# Mutating a nanobody against a CheY-like receiver domain

The target is a CheY-like response regulator receiver domain protein from Novosphingobium.

Target sequence: MTATIKEPPLVLVVEDGLLVAMAIEDALLERGFGVQVATTLARAEEIITQNLPQAALLDLQLPDGHSVELARRLHEAGCRVAISSALDSGEVFESCHFAARFGKPASPDLLADWVASVTDAGMPNPACPSPGTG

Starting nanobody, numbered sequentially along the chain: QVQLQESGGGLVQAGGSLRLSCAASGNISSIKAMGWYRQAPGKERELVAGINKYGIKNYADSVKGRFTISRDNAKNTVYLQMNSLKPEDTAVYYCAVGLTARIGREGDYDYWGQGTQVTVSS

Structure prediction before any mutation:
Amino acid sequence: MTATIKEPPLVLVVEDGLLVAMAIEDALLERGFGVQVATTLARAEEIITQNLPQAALLDLQLPDGHSVELARRLHEAGCRVAISSALDSGEVFESCHFAARFGKPASPDLLADWVASVTDAGMPNPACPSPGTG
Amino acid sequence: QVQLQESGGGLVQAGGSLRLSCAASGNISSIKAMGWYRQAPGKERELVAGINKYGIKNYADSVKGRFTISRDNAKNTVYLQMNSLKPEDTAVYYCAVGLTARIGREGDYDYWGQGTQVTVSS
Repeated sequence: MTATIKEPPLVLVVEDGLLVAMAIEDALLERGFGVQVATTLARAEEIITQNLPQAALLDLQLPDGHSVELARRLHEAGCRVAISSALDSGEVFESCHFAARFGKPASPDLLADWVASVTDAGMPNPACPSPGTG
Repeated sequence: QVQLQESGGGLVQAGGSLRLSCAASGNISSIKAMGWYRQAPGKERELVAGINKYGIKNYADSVKGRFTISRDNAKNTVYLQMNSLKPEDTAVYYCAVGLTARIGREGDYDYWGQGTQVTVSS
């Protein structure tokens, strides 16, 4: 498996369940990604002031709020965003139409495969439209 | 209709520090992202650091921990503090600004400065 850039592409995982987050991290590491994990929105905010991830996997609900505004800001910055939510979260998800949606529970391999697919899709031409995830 | 004025480049010994500044003028209310790129001879221009209106930052891995981007919104000025400089940091450094909040790619930036030379001697 060859890396597509000199440094591994960074993926942000925002998930309050640490064991679930570690399983997602493992699946991403197996595919050659760098990973940072946050269990709260506040921690995720700190991480993104240091580096823009290429993709982010966000729980919709976290101990300190909903991830909708974080998702929007990441998307506007050029990050590919997916949100994991319960099936009855359709109203909240409408404000995140730019994001891929995964119903809970989502397998770590499914999430990692999605990350791989969207980070490859935008790489060859930076002029291509970027908000087409989901 | 954005003009960029870069300053702070020069010659420095390895291990030294420099601070680059870039002041934007003109239609500054439209600026949503600011950043720094560099180009060494014979190489493609590459990202050094970017910052958007939300405070989201992006750094090249080669400079992470050594360089710090910051923005003074009142002055519409972006800064690059460069510490622990290495000879491989030698390049022309370009200021860039964007009209969207995107900061990940060169095409995200709409206006570019003329560049300032940074030379790091061993």

All structures here are modeled, so read every effect on binding as a prediction, not a measurement.

1. Y54R+Y59I+G104L alters CDR2 and CDR3 of the starting nanobody, which has no reliable placement on the target and thus no assignable contacts. The variant is predicted to bind worse. It also lacks a defined pose, leaving the decline unexplained.

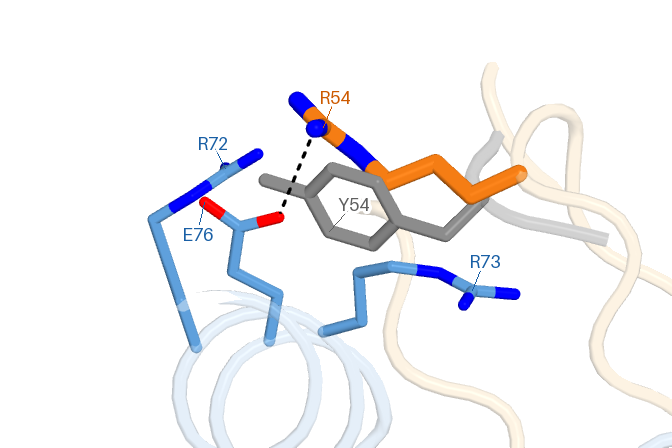
Y54R near target R72, R73 and E76, with the old side chain gray, the new one orange and target residues blue. Here and below, any dashes link polar atoms that lie close in one sampled model; the text goes by what most predictions agree on, which may be fewer bonds.

2. Y54R alone replaces the aromatic ring, whose contacts are unknown, with a positive side chain. Predicted binding is weaker. The pose remains uncertain, but arginine is evidently unfavorable by itself.

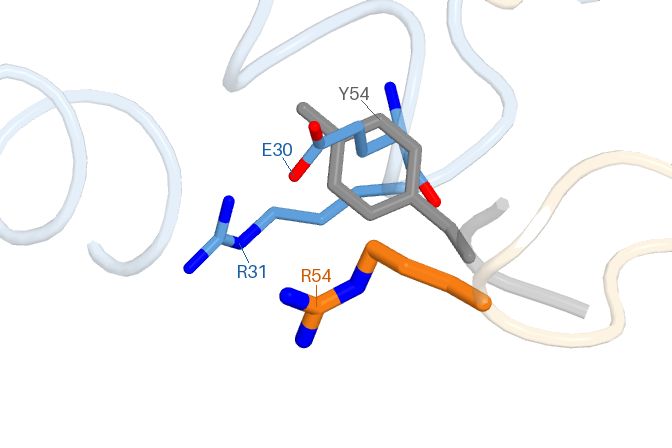
Y54R near target E30 and R31, with the old binder superimposed on the new pose.

3. G55S+G104Q gives side chains to glycines in CDR2 and CDR3, neither with known contacts. This variant is predicted to bind better and becomes the parent sequence. A defined pose emerges: S55 grazes target T49, while Q104 rests against target L52 and G78 and hydrogen-bonds to the P53 backbone. Replacing glycines may also stiffen the loops, though neither mutation can be credited alone.

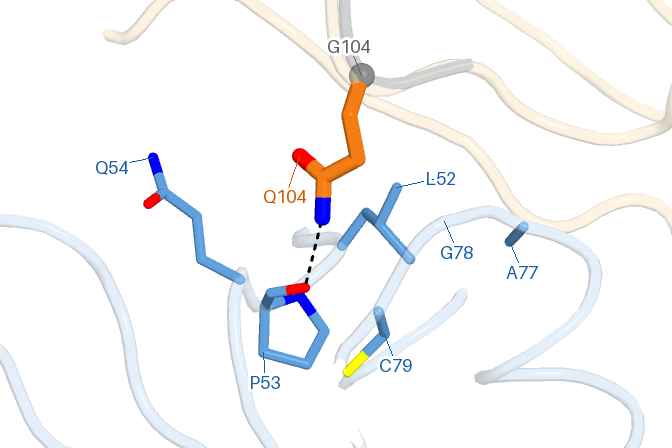
G104Q beside target L52, P53 and G78.

4. Y54F+K57I+Q104G changes three contacting residues. Y54 lies against target R73 and hydrogen-bonds to E76, K57 pairs with the backbone of target L52, and Q104 touches target L52, P53 and G78. Predicted binding is far weaker. The pose becomes uncertain, perhaps because the tyrosine hydroxyl and glutamine side chain disappear together.

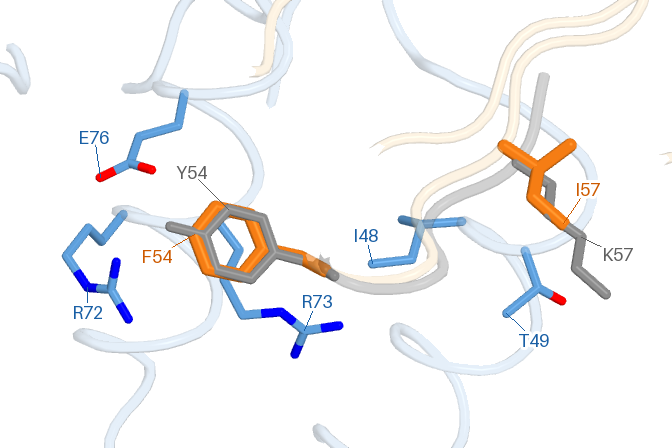
K57I and Y54F near target I48, T49, R73 and E76.

5. K57R+R102Y+R105G replaces K57, bonded to the target L52 backbone, and two CDR3 arginines. R102 pairs with the backbone of target E76 and touches A77 and G78, whereas R105 has no consistent partner. The combination is expected to reduce affinity greatly. No reliable pose remains to show which mutation is responsible.

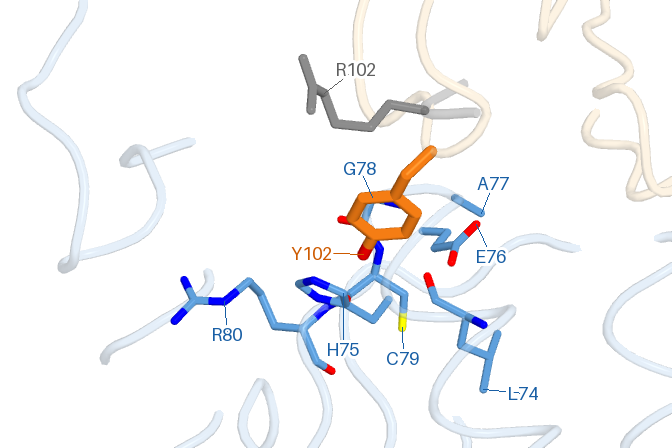
R102Y near target E76, A77 and G78, with the variant superimposed on the earlier pose.

6. I56F+L99T+Q104G changes I56, nestled among target I48, L52, R73 and A77, along with L99, which lacks a steady contact, and Q104, beside target L52 and G78. The variant is predicted to bind much worse. Its placement is uncertain; phenylalanine may crowd the site, but losing Q104 could matter as much.

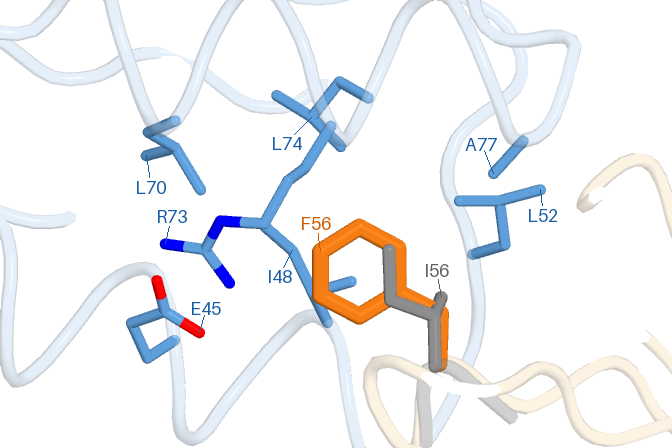
I56F among target I48, L52, R73 and A77.

7. S55G+Q104K removes the serine grazing target T49 and the glutamine bonded to the target P53 backbone. The pair is predicted to be very harmful. The defined pose is lost, consistent with a need for at least one of the residues introduced in variant 3.

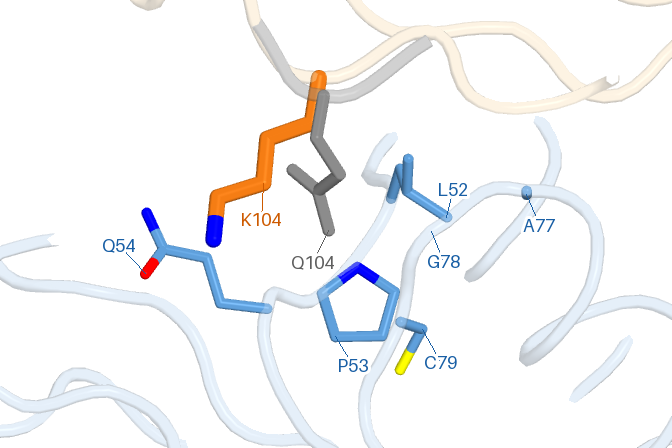
Q104K near target L52, P53 and G78, with the variant overlaid on the earlier pose.

8. Q104F puts a ring in place of the amide that touches target L52 and G78 and bonds to P53. Predicted binding is weaker. F104 lies against target L52, P53, Q54 and G78 but makes no hydrogen bond, suggesting that broader packing cannot replace that polar contact.

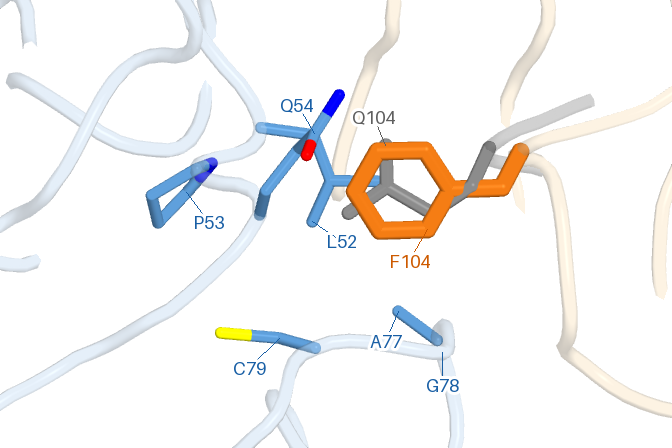
Q104F beside target L52, P53, Q54 and G78.

9. Y54D replaces the tyrosine that touches target R73 and hydrogen-bonds to E76. It is expected to enhance affinity and joins the parent sequence. D54 rests against target R73 and bonds to it through its own backbone. Binder K53 gains a salt bridge to target E76, and binder I56 reaches target L74. A negative charge near R73, with these gains, probably outweighs repulsion from E76.

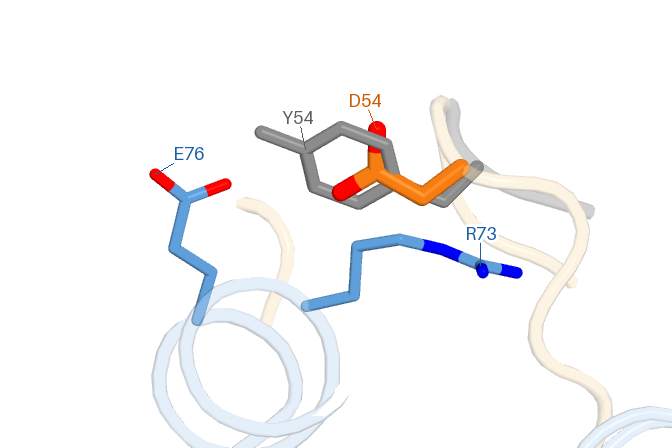
Y54D beside target R73 and E76.

10. R102Y alone changes the arginine that pairs with the target E76 backbone and touches A77 and G78. Predicted binding is far weaker, and no dependable pose remains. Although the hydrogen bond uses only main-chain atoms, the side chain may help position the loop.

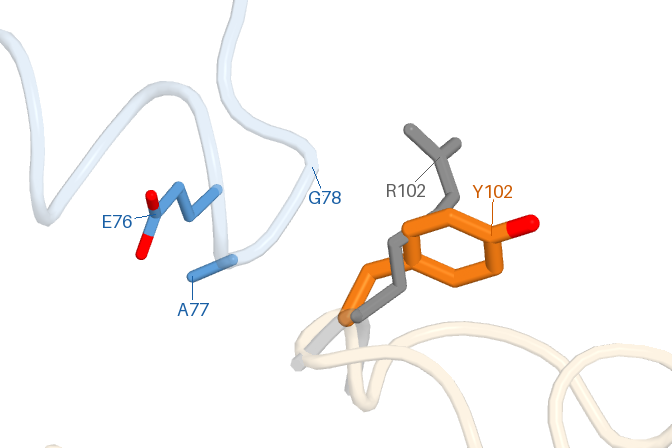
R102Y near target E76, A77 and G78, with the variant overlaid on the earlier pose.

11. A101R lengthens a CDR3 residue resting on target E76. It is predicted to be harmless but no help, and is not kept. R101 forms a salt bridge with E76, while binder K53 loses its own and binder I56 leaves target L74. The gain and losses plausibly cancel.

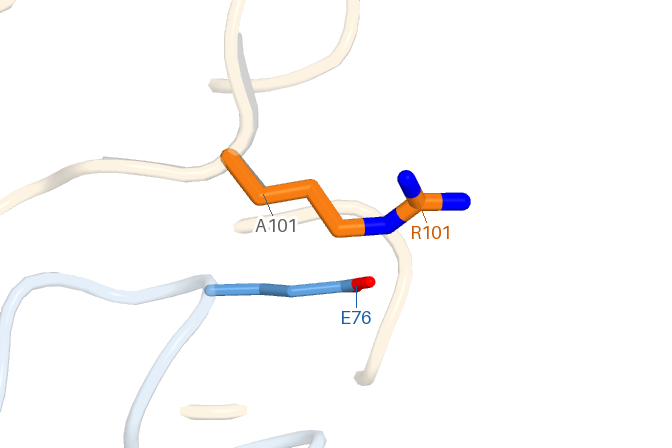
A101R beside target E76.

12. S55Y enlarges a serine that now has no consistent target contact. Predicted binding is essentially unchanged, and serine stays. The tyrosine only brushes target T49, so this position appears peripheral.

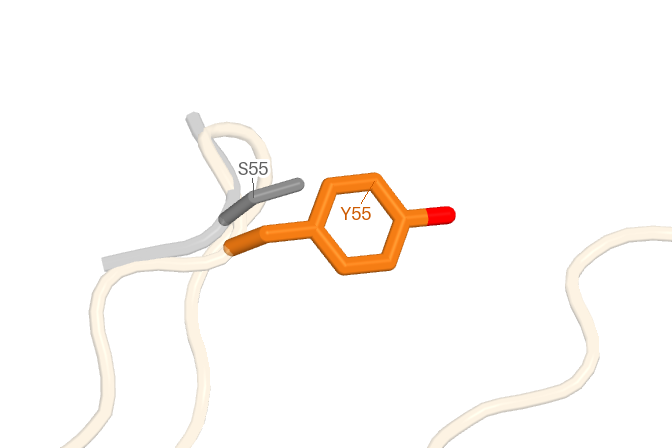
S55Y, with no target residue close enough to draw.

13. K57P replaces a lysine that now pairs with the backbones of target I48 and L52 and touches T49. The variant is predicted to bind better and becomes the parent sequence. P57 lies against target T49 and Q50 and keeps the L52 bond, but lacks an amide hydrogen and loses the I48 bond. Binder Y59 gains a backbone hydrogen bond to target N51, and framework D61 and K64 engage target E7. These gains may outweigh the loss of the D54 backbone bond and of I56 contacts with target L74 and A77.

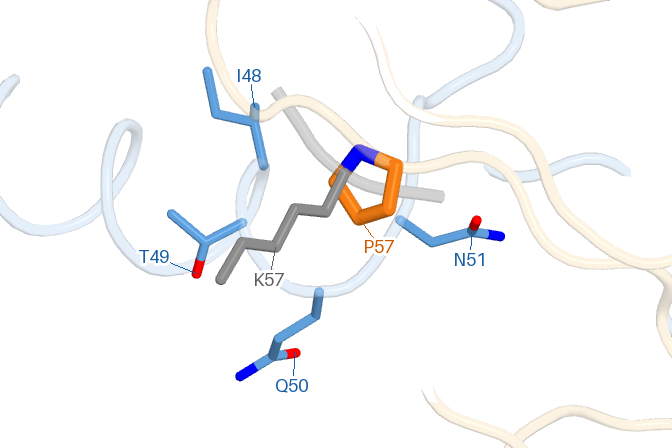
K57P beside target I48, T49, Q50 and N51.

14. D54S removes the carboxylate lying against target R73 and near E76. The mutation is predicted to be very harmful. The nanobody has no reliable placement, suggesting that attraction to R73 matters more than relief from E76 repulsion.

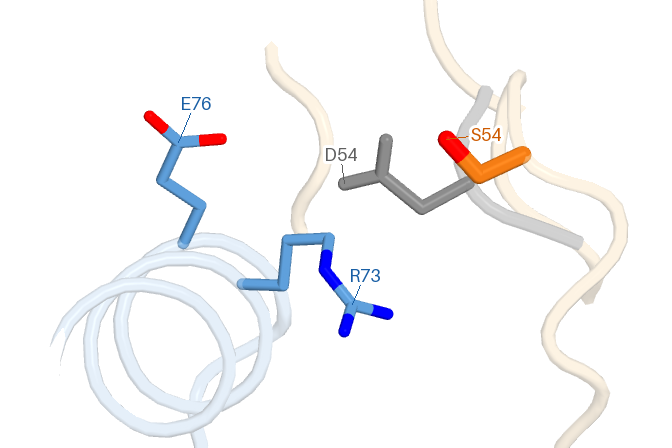
D54S near target R73 and E76, with the variant superimposed on the earlier pose.

15. I56E puts an acid where isoleucine meets target I48, L52 and R73. It is expected to reduce affinity sharply. The pose becomes uncertain, probably because burying a charge against hydrophobic side chains is costly, even with an arginine nearby.

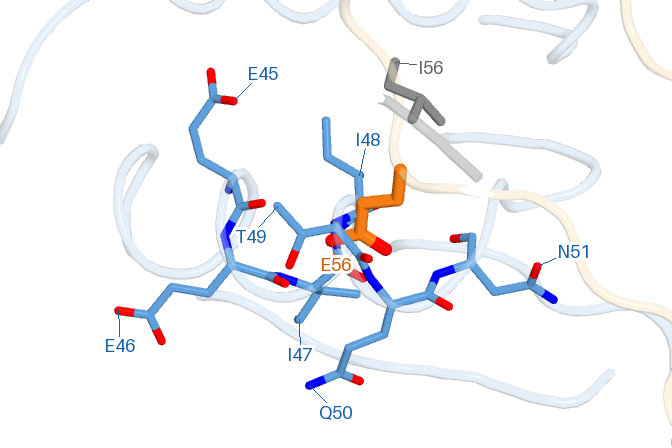
I56E near target E45, I48 and T49, with the variant overlaid on the earlier pose.

16. P57V+Y59I+R105N changes the proline against target T49 and Q50, the tyrosine whose backbone bonds to target N51, and an arginine without a steady partner. Predicted binding is stronger, and all three mutations enter the parent sequence. V57 retains the packing and pairs with the backbones of both target I48 and L52. I59 grazes target Q50 and N51, and N105 makes no lasting contact. Binder I56 regains target A77, while the framework bonds to target E7 disappear. The restored amide hydrogen at 57 may help, but its effect is not isolated.

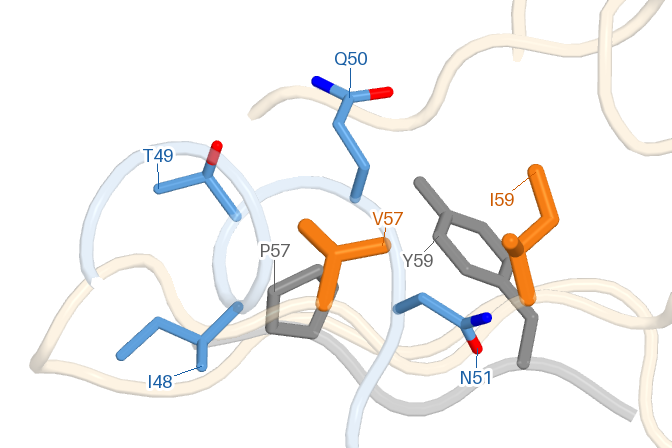
P57V and Y59I beside target I48, T49, Q50 and N51.

17. D54N swaps the acid beside target R73 and E76 for a neutral amide of similar size. The variant is predicted to bind much worse. Yet N54 hydrogen-bonds to both residues, and binder Q104 regains its bond to target P53. These contacts do not explain the decline, which may reflect the missing negative charge.

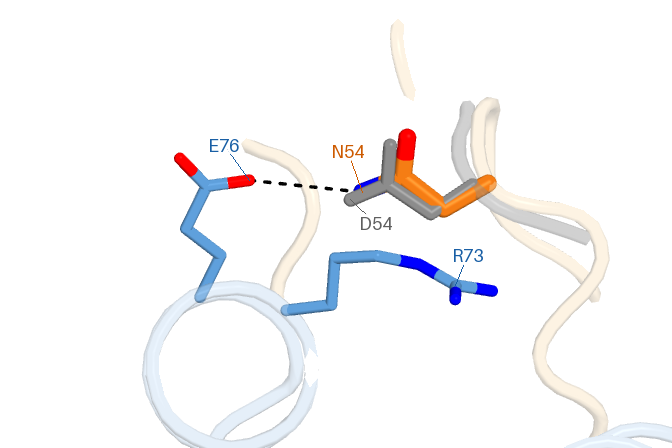
D54N beside target R73 and E76.

18. D54E+I103L+Q104R alters D54, against target R73; I103, which touches target L52 and pairs with the A77 backbone; and Q104, which touches target L52 and bonds to the G78 backbone. Predicted binding is weaker. E54 forms salt bridges with target R72 and R73 but sits near E69 and E76, and R104 bonds to the target P53 and G78 backbones. L103 loses target L52, and binder K53 loses its salt bridge. Those losses may dominate, though the mutations cannot be judged separately.

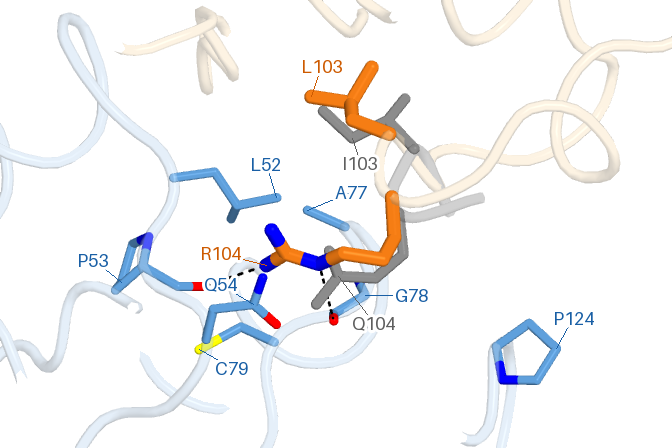
Q104R and I103L near target L52, P53, Q54, A77 and G78.

The best design is variant 16, which carries Y54D+G55S+K57V+Y59I+G104Q+R105N. It is predicted to bind far better than the starting nanobody, with a confidently modeled interface.

Final sequence: QVQLQESGGGLVQAGGSLRLSCAASGNISSIKAMGWYRQAPGKERELVAGINKDSIVNIADSVKGRFTISRDNAKNTVYLQMNSLKPEDTAVYYCAVGLTARIQNEGDYDYWGQGTQVTVSS

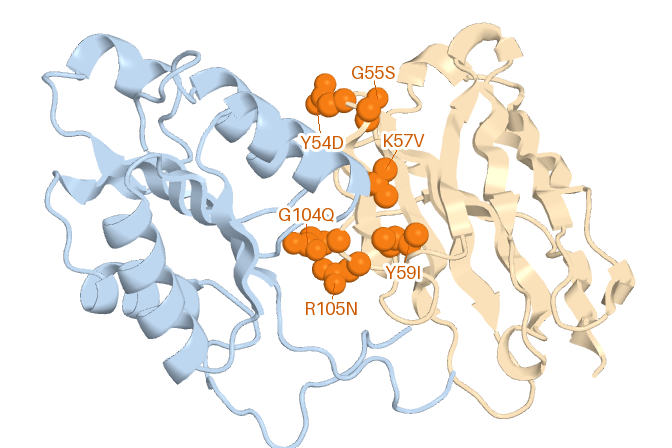
The final complex, with the target pale blue, the binder pale orange and side chains that differ from the start as orange spheres.

The predictions favor a binder that pairs with two stretches of target backbone: CDR2 position 57 with target I48 and L52, and CDR3 positions 102 and 103 with target E76 and A77. Valine suits 57, although proline also improves on lysine. Isoleucines at 56 and 103 cover the hydrophobic surface around target L52. Aspartate is preferred at 54, beside target R73, with binder K53 bridging to target E76. Arginine is favored at 102, and glutamine at 104 supplies both packing and a hydrogen bond to the target backbone.

The predictions disfavor serine, asparagine or arginine at 54, glutamate at 56, tyrosine at 102 and phenylalanine at 104. Tyrosine at 55 and arginine at 101 add nothing, and a new salt bridge should always be weighed against the contacts it displaces.